User: The target is a GIY-YIG domain-containing protein from Halomonas: MSDQILSLKLLGYWTDEQLGEIPDVSGIFCVYAGTAAAEGEPGIERLLYIGESGDVRQRIRHHELRDKWINRLEAGETLCYSVAAATYVYRERLEAALVHVHKPPVNQDYIDRFPFDKTEMHLRGRTDKLMSQFIVERLD
The starting antibody Fv, with heavy (HC) and light (LC) chains each numbered sequentially, is: VH: QVQLVQSGAEVKKPGASVKVSCKASGYTFTDRHMHWVRQAPGQGLEWMGYIIPRGGITKYNEKFKGKATMTSDTSASTAYMELSSLRSDDTAVYYCARALGETHIFDYWGQGTTVTVSS VL: DIVMTQSPSTLSASVGDRVTITCKASQSINNNLAWYQQKPGKAPKLLISDASTLHSGVPSRFSGSGSGTEFTLTISSLQPDDFATYFCQQMHDRPLTFGQGTKLEIK

Modelled complex:
């Protein structure tokens, strides 16, 4: 492993009703509590979970933690999503960096550990609940 | 010269447990994921999971959750896999395999450890 | 789970033959595929990564091709050392999965 500068473009947001419109790419997905709007984009309230998959839409649809995501919703809220394409080479490292820094309430891995070399992250696009630039140091 | 040396063959009775070791040399042990793969007699290969030696983070194939426990000792450059509540269909050769860089491709394999479960 | 299906299960061939082994994925895995060679009583050996990248020290008569759902391993001129079992493996998503294997036998 070596020090890396990595970039992500976050696409979104989709409500759970719009799940079929999510690109089914290799990469990162983020799960939020949000509010649907009659017109326009959903309002994003809180980050709940960050994950990775070779097929993010299929992963979101069938995720074993969906009940835990739903249990974090307040009255009037729905699940909302963003995704970013990434190659399989960096998906785990990208997930780890994002989870370690943001500490989403449903994530359990990487909270107190970052097992990769120094990683500098640059995020663009839909980053309302994410830090757009940060550095994560190895932490064993 | 990367080398993975596994512990010797084991014969166990049903209900017992076994702990297989995999000692790494020729590279920095904490730089690579360590995977475990099994091969039942006359069968193909089956991925069991991996450990990230830095911090001991594990990812299991769901099929082996509760059966396999993967650990490591970074001071000894050694990965371990423990199998619990052994059954006859746990009879297989168990390999440790090193990840190539940050991929899930296996560039070096241990010689394999035969575990035989019989009454 | 992503199912990897190899064909044929057994292949008989002579030294000097060109052989092709096929691996089919149950969904697109892009180029996230590796090929391994395994001889009896031995651990598998990496031949090809990323569908087509020849691993260091592997003879140039081995080549890999394909993307998406269909992949091939080709041995351009079979040598005595090539009689073995060959496995494909996807690394697109967990659980990682292997093909059932193709046994290459001397005719």
């Amino acid at each position: 492993m070596s020090d890396q500068i990595l970039s992500l473009k976050l696409l979104g947001y989709w409500t759970d009703e719009q799940l079929g419109e999510i690109p089914d790419v290799s990469g990162i997905f983020c799960v939020y509590a949000g509010t649907a709007a009659a017109e326009g984009e959903p309002g994003i309230e809180r980050l709940l979970y960050i994950g990775e998959s070779g097929d993010v839409r299929q992963r979101i649809r069938h995720h074993e933690l969906r009940d835990k995501w739903i249990n974090r919703l307040e009255a009037g809220e729905t699940l909302c999503y963003s995704v970013a394409a990434a190659t399989y080479v960096y998906r785990e490292r990208l997930e780890a960096a994002l989870v370690h820094v943001h500490k989403p309430p449903v994530n359990q891995d990487y909270i107190d550990r970052f097992p990769f070399d120094k990683t500098e992250m640059h995020l663009r696009g839909r980053t309302d609940k994410l830090m757009s630039q940060f550095i994560v140091e190895r932490l064993d | 010269q990367v080398q993975l040396v596994q512990s010797g063959a084991e014969v166990k009775k049903p209900g017992a447990s076994v702990k297989v070791s995999c000692k790494a040399s020729g590279y920095t042990f904490t730089d690579r994921h360590m995977h475990w793969v099994r091969q039942a007699p006359g069968q193909g290969l089956e991925w069991m999971g991996y450990i990230i030696p830095r911090g001991g983070i594990t990812k299991y194939n769901e099929k082996f959750k509760g059966k396999a426990t993967m650990t490591s000792d970074t001071s000894a450059s050694t990965a371990y896999m423990e199998l619990s509540s052994l059954r006859s269909d746990d009879t297989a050769v168990y390999y440790c395999a090193r990840a190539l860089g940050e991929t899930h491709i296996f560039d070096y394999w241990g010689q394999g450890t035969t575990v035989t479960v019989s009454s | 789970d992503i199912v990897m299906t190899q064909s044929p299960s057994t292949l008989s061939a002579s030294v000097g033959d060109r052989v092709t082994i096929t691996c089919k994925a149950s969904q697109s895995i892009n180029n996230n595929l590796a090929w391994y060679q395994q001889k009896p009583g031995k651990a598998p050996k990496l031949l090809i990564s990323d569908a087509s990248t020849l691993h260091s020290g592997v003879p140039s008569r081995f080549s890999g091709s394909g993307s998406g759902t269909e992949f091939t391993l080709t041995i351009s001129s079979l040598q005595p050392d090539d009689f073995a079992t060959y496995f494909c493996q996807q690394m697109h998503d967990r659980p990682l999965t292997f093909g059932q294997g193709t046994k290459l036998e001397i005719k």

Reply: All structures and outcomes here are computed predictions, with no binding measurements behind them.

User: Would HC I57V+E102L likely compromise the binder's hold on the target?

Reply: Yes, likely severely. In the parent sequence, HC Ile57 rests against target Tyr110, Arg113 and Pro115, while HC Glu102 touches target Met1 and forms a salt bridge with Arg93. Valine shortens one side chain and leucine removes the other's charge. Either could matter, but the variant cannot be placed reliably, so the parent sequence stays.

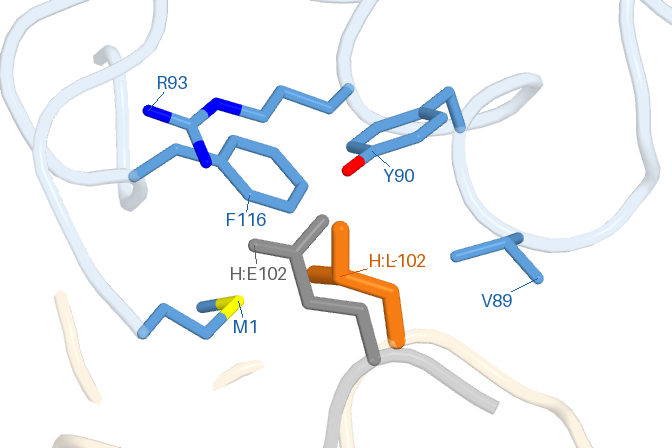
HC E102L near target Met1, Tyr90 and Arg93, with the old side chain gray, the new one orange and target residues blue. Dashes in these pictures mark polar contacts in a single prediction; the description keeps to bonds found in a majority of the models.

User: Tell me whether LC D93F leaves binding better or worse than in the parent sequence.

Reply: Worse, by prediction. LC Asp93 hydrogen-bonds to target Ser53 and the Gly54 backbone. Phenylalanine's ring cannot make those bonds, which may explain the loss, although its own contacts are uncertain.

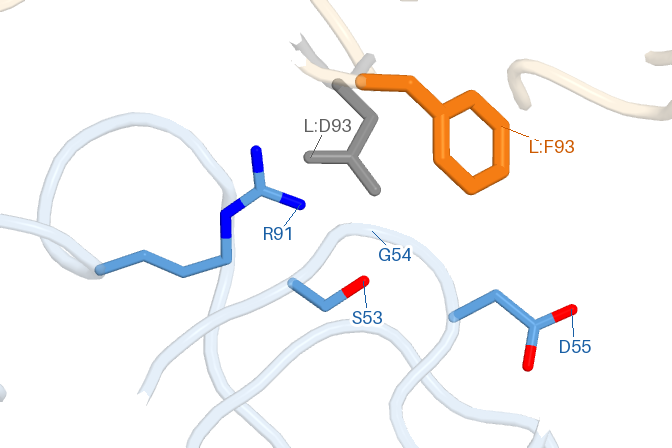
LC D93F beside target Ser53, Gly54 and Asp55.

User: Judge the LC D93N variant: does binding drop?

Reply: No, predicted binding climbs. LC Asp93 sits close to the like charges of target Glu52 and Asp55. Asparagine keeps the hydrogen bonds to target Ser53 and Gly54 and adds one to Asp55, apparently turning a repulsive neighbor into a partner. This design becomes the parent sequence.

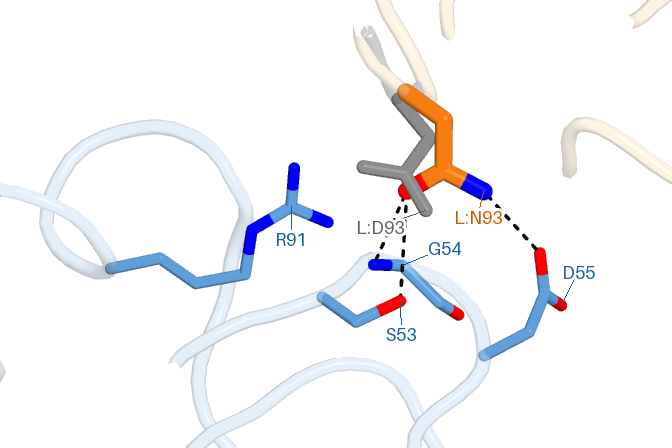
LC D93N beside target Ser53, Gly54 and Asp55.

User: Estimate whether LC N32D improves, impairs or maintains binding.

Reply: It likely improves binding, and is carried forward. Both side chains at this CDR-L1 position lie against target Tyr88. The replacement adds negative charge with little change in shape, but the contacts do not explain the gain.

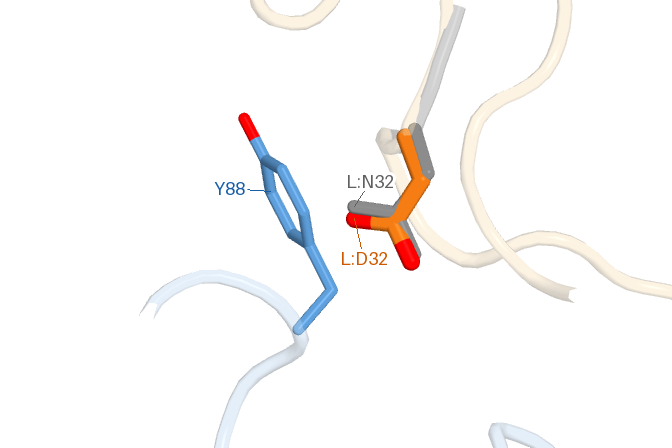
LC N32D next to target Tyr88.

User: How would you describe the impact of LC H92Y on binding?

Reply: Strongly negative, most likely. LC His92 in CDR-L3 hydrogen-bonds to target Asp55 and the Gly54 backbone, while its own backbone bonds to target Arg91. The longer tyrosine may not fit this polar network, though no dependable arrangement emerges to confirm that.

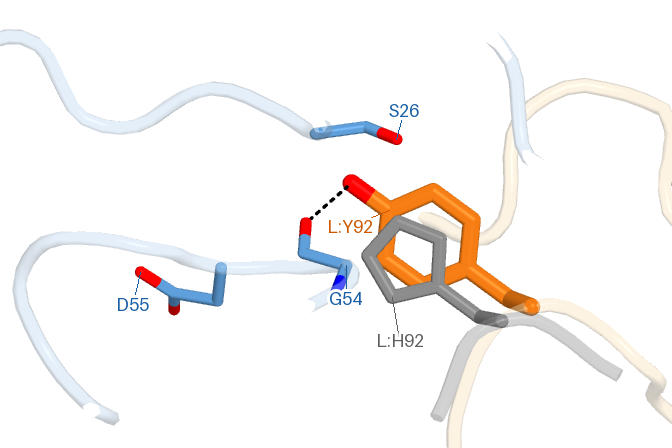
LC H92Y with target Ser26, Gly54 and Asp55.

User: Tell me whether LC N30L+M91V gains or loses affinity.

Reply: It gains predicted affinity. LC Asn30 has no consistent contact, whereas leucine just grazes target Ser26. LC Val91 meets target Tyr88 as methionine does, with a shorter, less flexible side chain. Elsewhere, HC Glu102 gains packing against target Arg93. Neither replacement can be credited alone, and both enter the parent sequence.

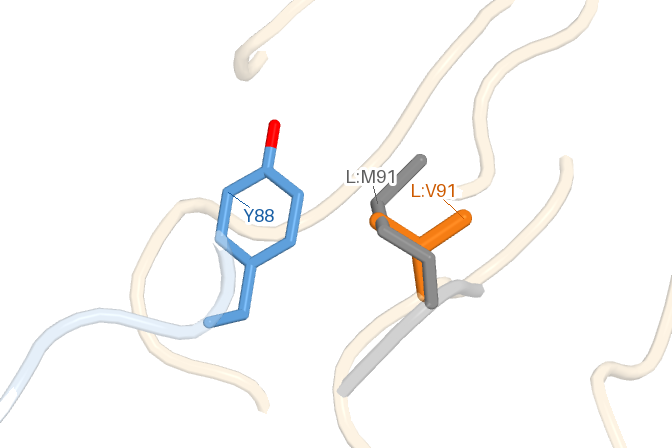
LC M91V next to target Tyr88.

User: Would LC D32N+N93D likely compromise the hold on the target?

Reply: Yes, probably by a wide margin. LC residue 32 still touches target Tyr88, but LC Asp93 loses the hydrogen bond to target Asp55 and again brings negative charge near Glu52 and Asp55. HC Glu102 also loses packing against target Tyr90 and Arg93. Repulsion plausibly contributes, though this design does not separate the two reversions.

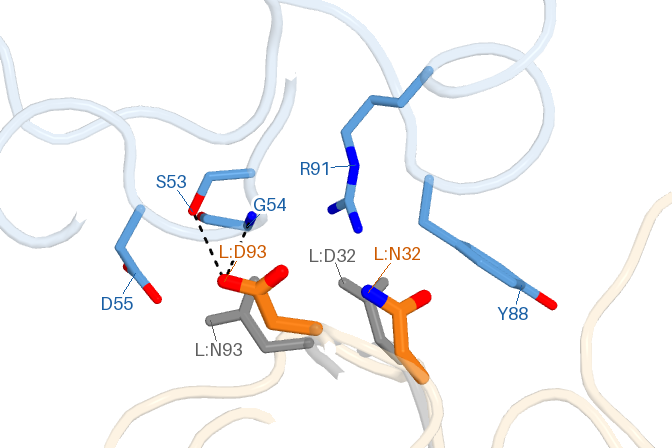
LC D32N+N93D with target Ser53, Gly54, Asp55 and Tyr88.

User: Does LC D32Y leave binding better or worse than in the parent sequence?

Reply: Neither; modelled binding looks about equal. Tyrosine leans on target Tyr88 just as aspartate does, suggesting that negative charge is not essential here. The parent sequence keeps LC Asp32.

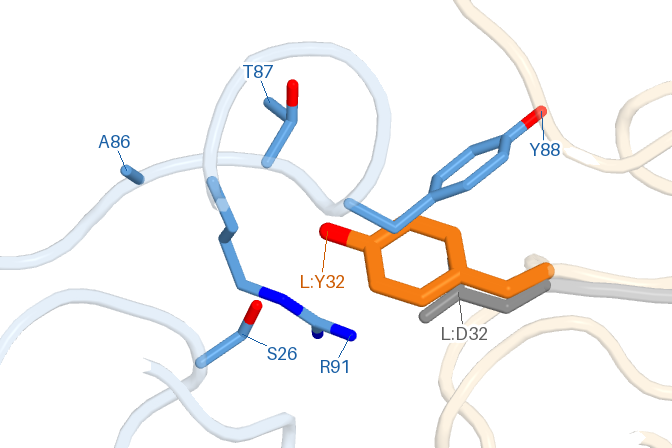
LC D32Y among target Ser26, Tyr88 and Arg91.

User: Judge LC D50S: does binding to the target drop?

Reply: No, it is predicted to rise. Serine in CDR-L2 preserves aspartate's hydrogen bond to target Tyr88 with a smaller, neutral side chain. HC His33 gains packing against target Glu92 and Phe116, while HC Ile57 trades target Pro115 for Asp109, so the benefit may come from a subtle reseating of the antibody. LC Ser50 joins the parent sequence.

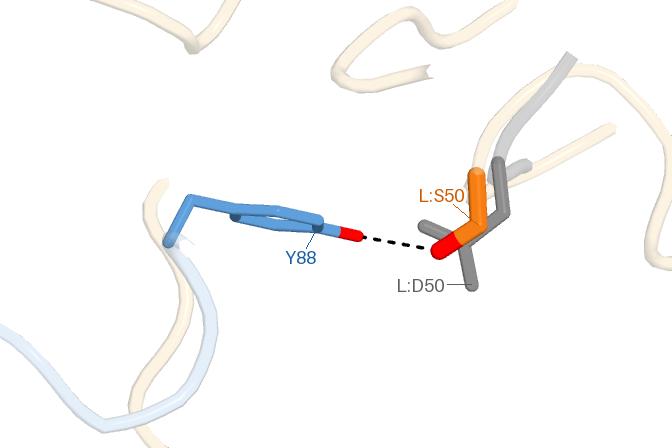
LC D50S next to target Tyr88.

User: Estimate whether LC S50D+N93D improves, impairs or maintains binding.

Reply: It likely impairs binding greatly. LC Asp50 still bonds to target Tyr88, but LC Asp93 gives up the bond to target Asp55 and sits near acidic Glu52. HC His33 also loses its packing against target Glu92. Both added charges may be unwelcome, but their shares cannot be separated.

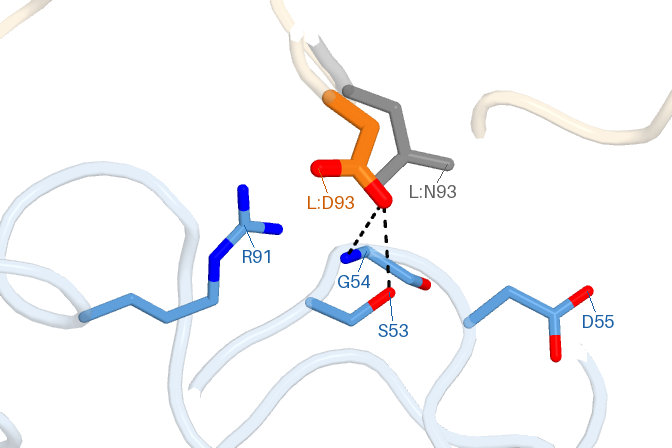
LC N93D beside target Ser53, Gly54 and Asp55.

User: How would you describe the impact of HC I105W?

Reply: Very negative, most likely. HC Ile105 in CDR-H3 sits against target Tyr88. Tryptophan keeps that contact and adds a hydrogen bond to it, yet HC Arg54 loses its salt bridge to target Asp140, and packing against target Glu92 and Asp109 is reduced. The bulky ring may win a local bond by displacing the wider interface.

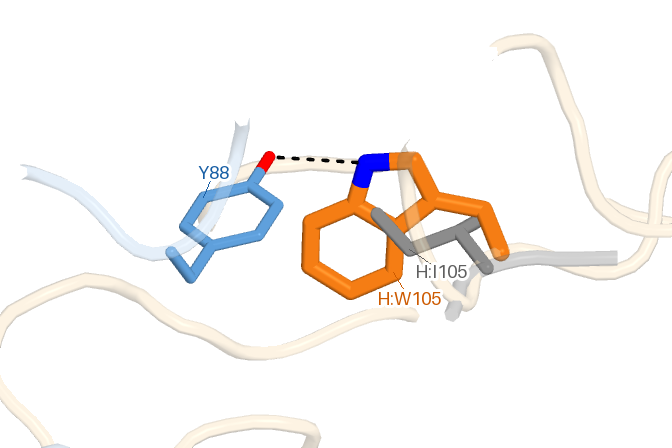
HC I105W next to target Tyr88.

User: Tell me whether the HC T58I variant gains or loses affinity.

Reply: Neither; expected affinity is essentially unchanged. Neither threonine nor isoleucine at this CDR-H2 position engages the target consistently, which probably explains the indifference. The replacement is not kept.

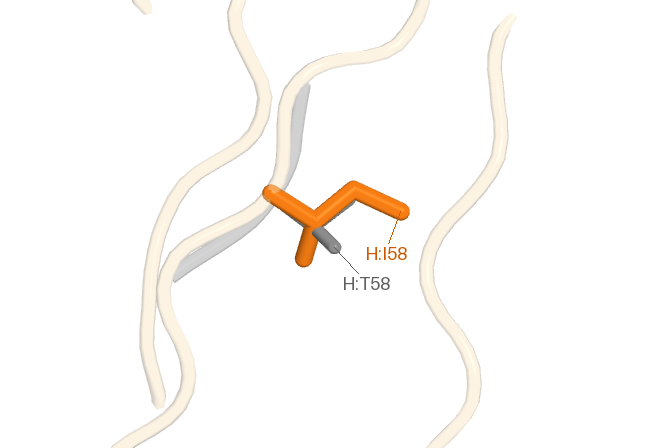
HC T58I, with no target residue close enough to draw.

User: Would LC V91D likely compromise the binder's hold?

Reply: Yes, the predicted loss is large. LC Val91 offers target Tyr88 a nonpolar surface, as methionine does in the starting design. Burying a charge there would probably be costly, although the variant's placement is too uncertain to show new contacts.

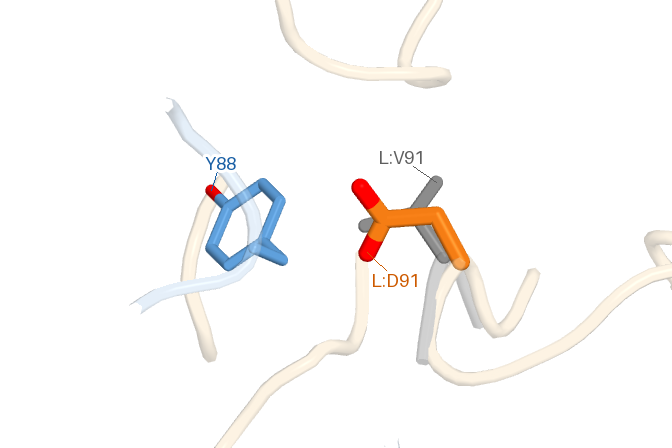
LC V91D next to target Tyr88.

User: Does HC I52W bind better or worse than the parent sequence?

Reply: Worse, according to the prediction. HC Ile52 in CDR-H2 nestles against target Tyr110 and Pro115. Tryptophan keeps target Pro115 but exchanges Tyr110 for Met1 and Phe116, while HC His33 loses its hydrogen bond and packing with target Glu92. Despite new polar contacts elsewhere, the extra bulk seems to disturb the fit.

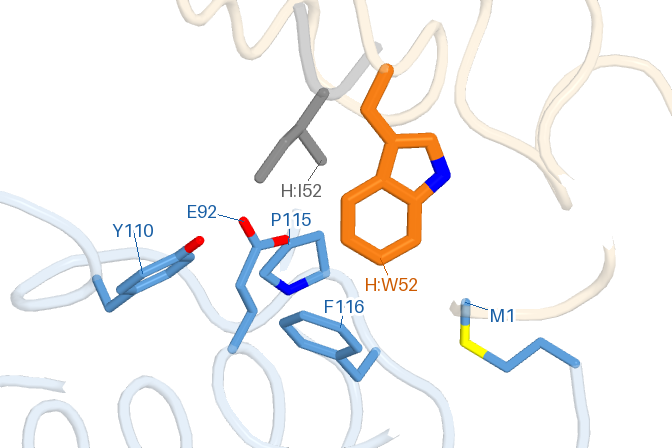
HC I52W among target Met1, Glu92, Tyr110, Pro115 and Phe116.

User: Judge LC D32N on its own: does binding drop?

Reply: Yes, computed binding drops, so LC Asp32 stays. Contact with target Tyr88 persists, while target Glu92 loses HC His33 and picks up HC His104 and LC Arg94. The local contacts do not explain why asparagine trails both aspartate and tyrosine.

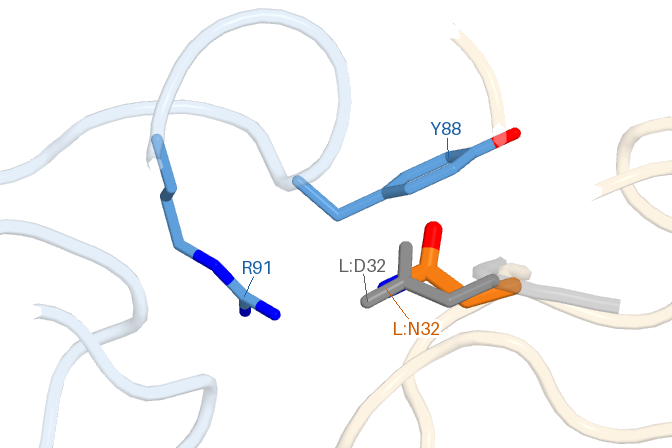
LC D32N with target Tyr88 and Arg91.

User: Which design is best overall?

Reply: The one carrying LC N30L+N32D+D50S+M91V+D93N, with HC unchanged, is predicted to bind far better than the start, with a confidently modelled interface. Its sequence is: VH: QVQLVQSGAEVKKPGASVKVSCKASGYTFTDRHMHWVRQAPGQGLEWMGYIIPRGGITKYNEKFKGKATMTSDTSASTAYMELSSLRSDDTAVYYCARALGETHIFDYWGQGTTVTVSS VL: DIVMTQSPSTLSASVGDRVTITCKASQSILNDLAWYQQKPGKAPKLLISSASTLHSGVPSRFSGSGSGTEFTLTISSLQPDDFATYFCQQVHNRPLTFGQGTKLEIK

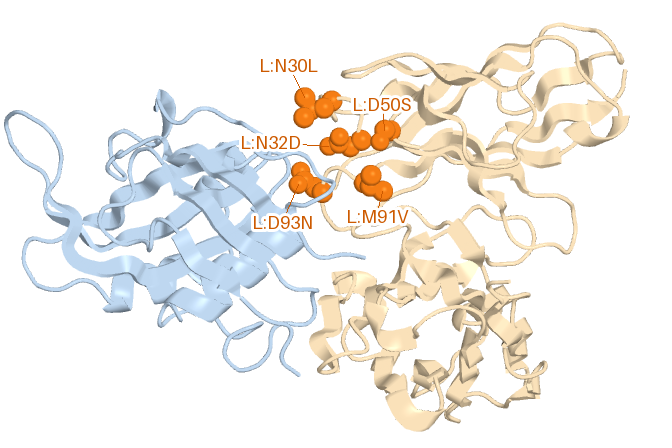
The whole final complex, with the target pale blue, the binder pale orange and side chains that differ from the start as orange spheres.

User: What does this target want from a binder?

Reply: Along the target's acidic stretch from Glu52 to Asp55, the predictions favor hydrogen bonding without negative charge. LC Asn93 and His92 supply it, with LC Arg94 pairing with target Glu52.

Around target Tyr88, they favor nonpolar LC Val91 and HC Ile105, small neutral LC Ser50, and aspartate or tyrosine over asparagine at LC 32. The gain with LC Val91 appears only together with LC Leu30.

Elsewhere, the favored design sets HC Ile52 and Ile57 against target Tyr110, and HC His33 and Tyr50 against target Glu92. HC Glu102, Lys59 and Arg54 form salt bridges with target Arg93, Asp109 and Asp140, respectively, though none of these bridges is tested alone.

The predictions argue against aspartate at LC 50, 91 or 93, against HC I57V+E102L as a pair, and against oversized rings: phenylalanine at LC 93, tyrosine at LC 92, and tryptophan at HC 52 or 105, even where it adds contacts.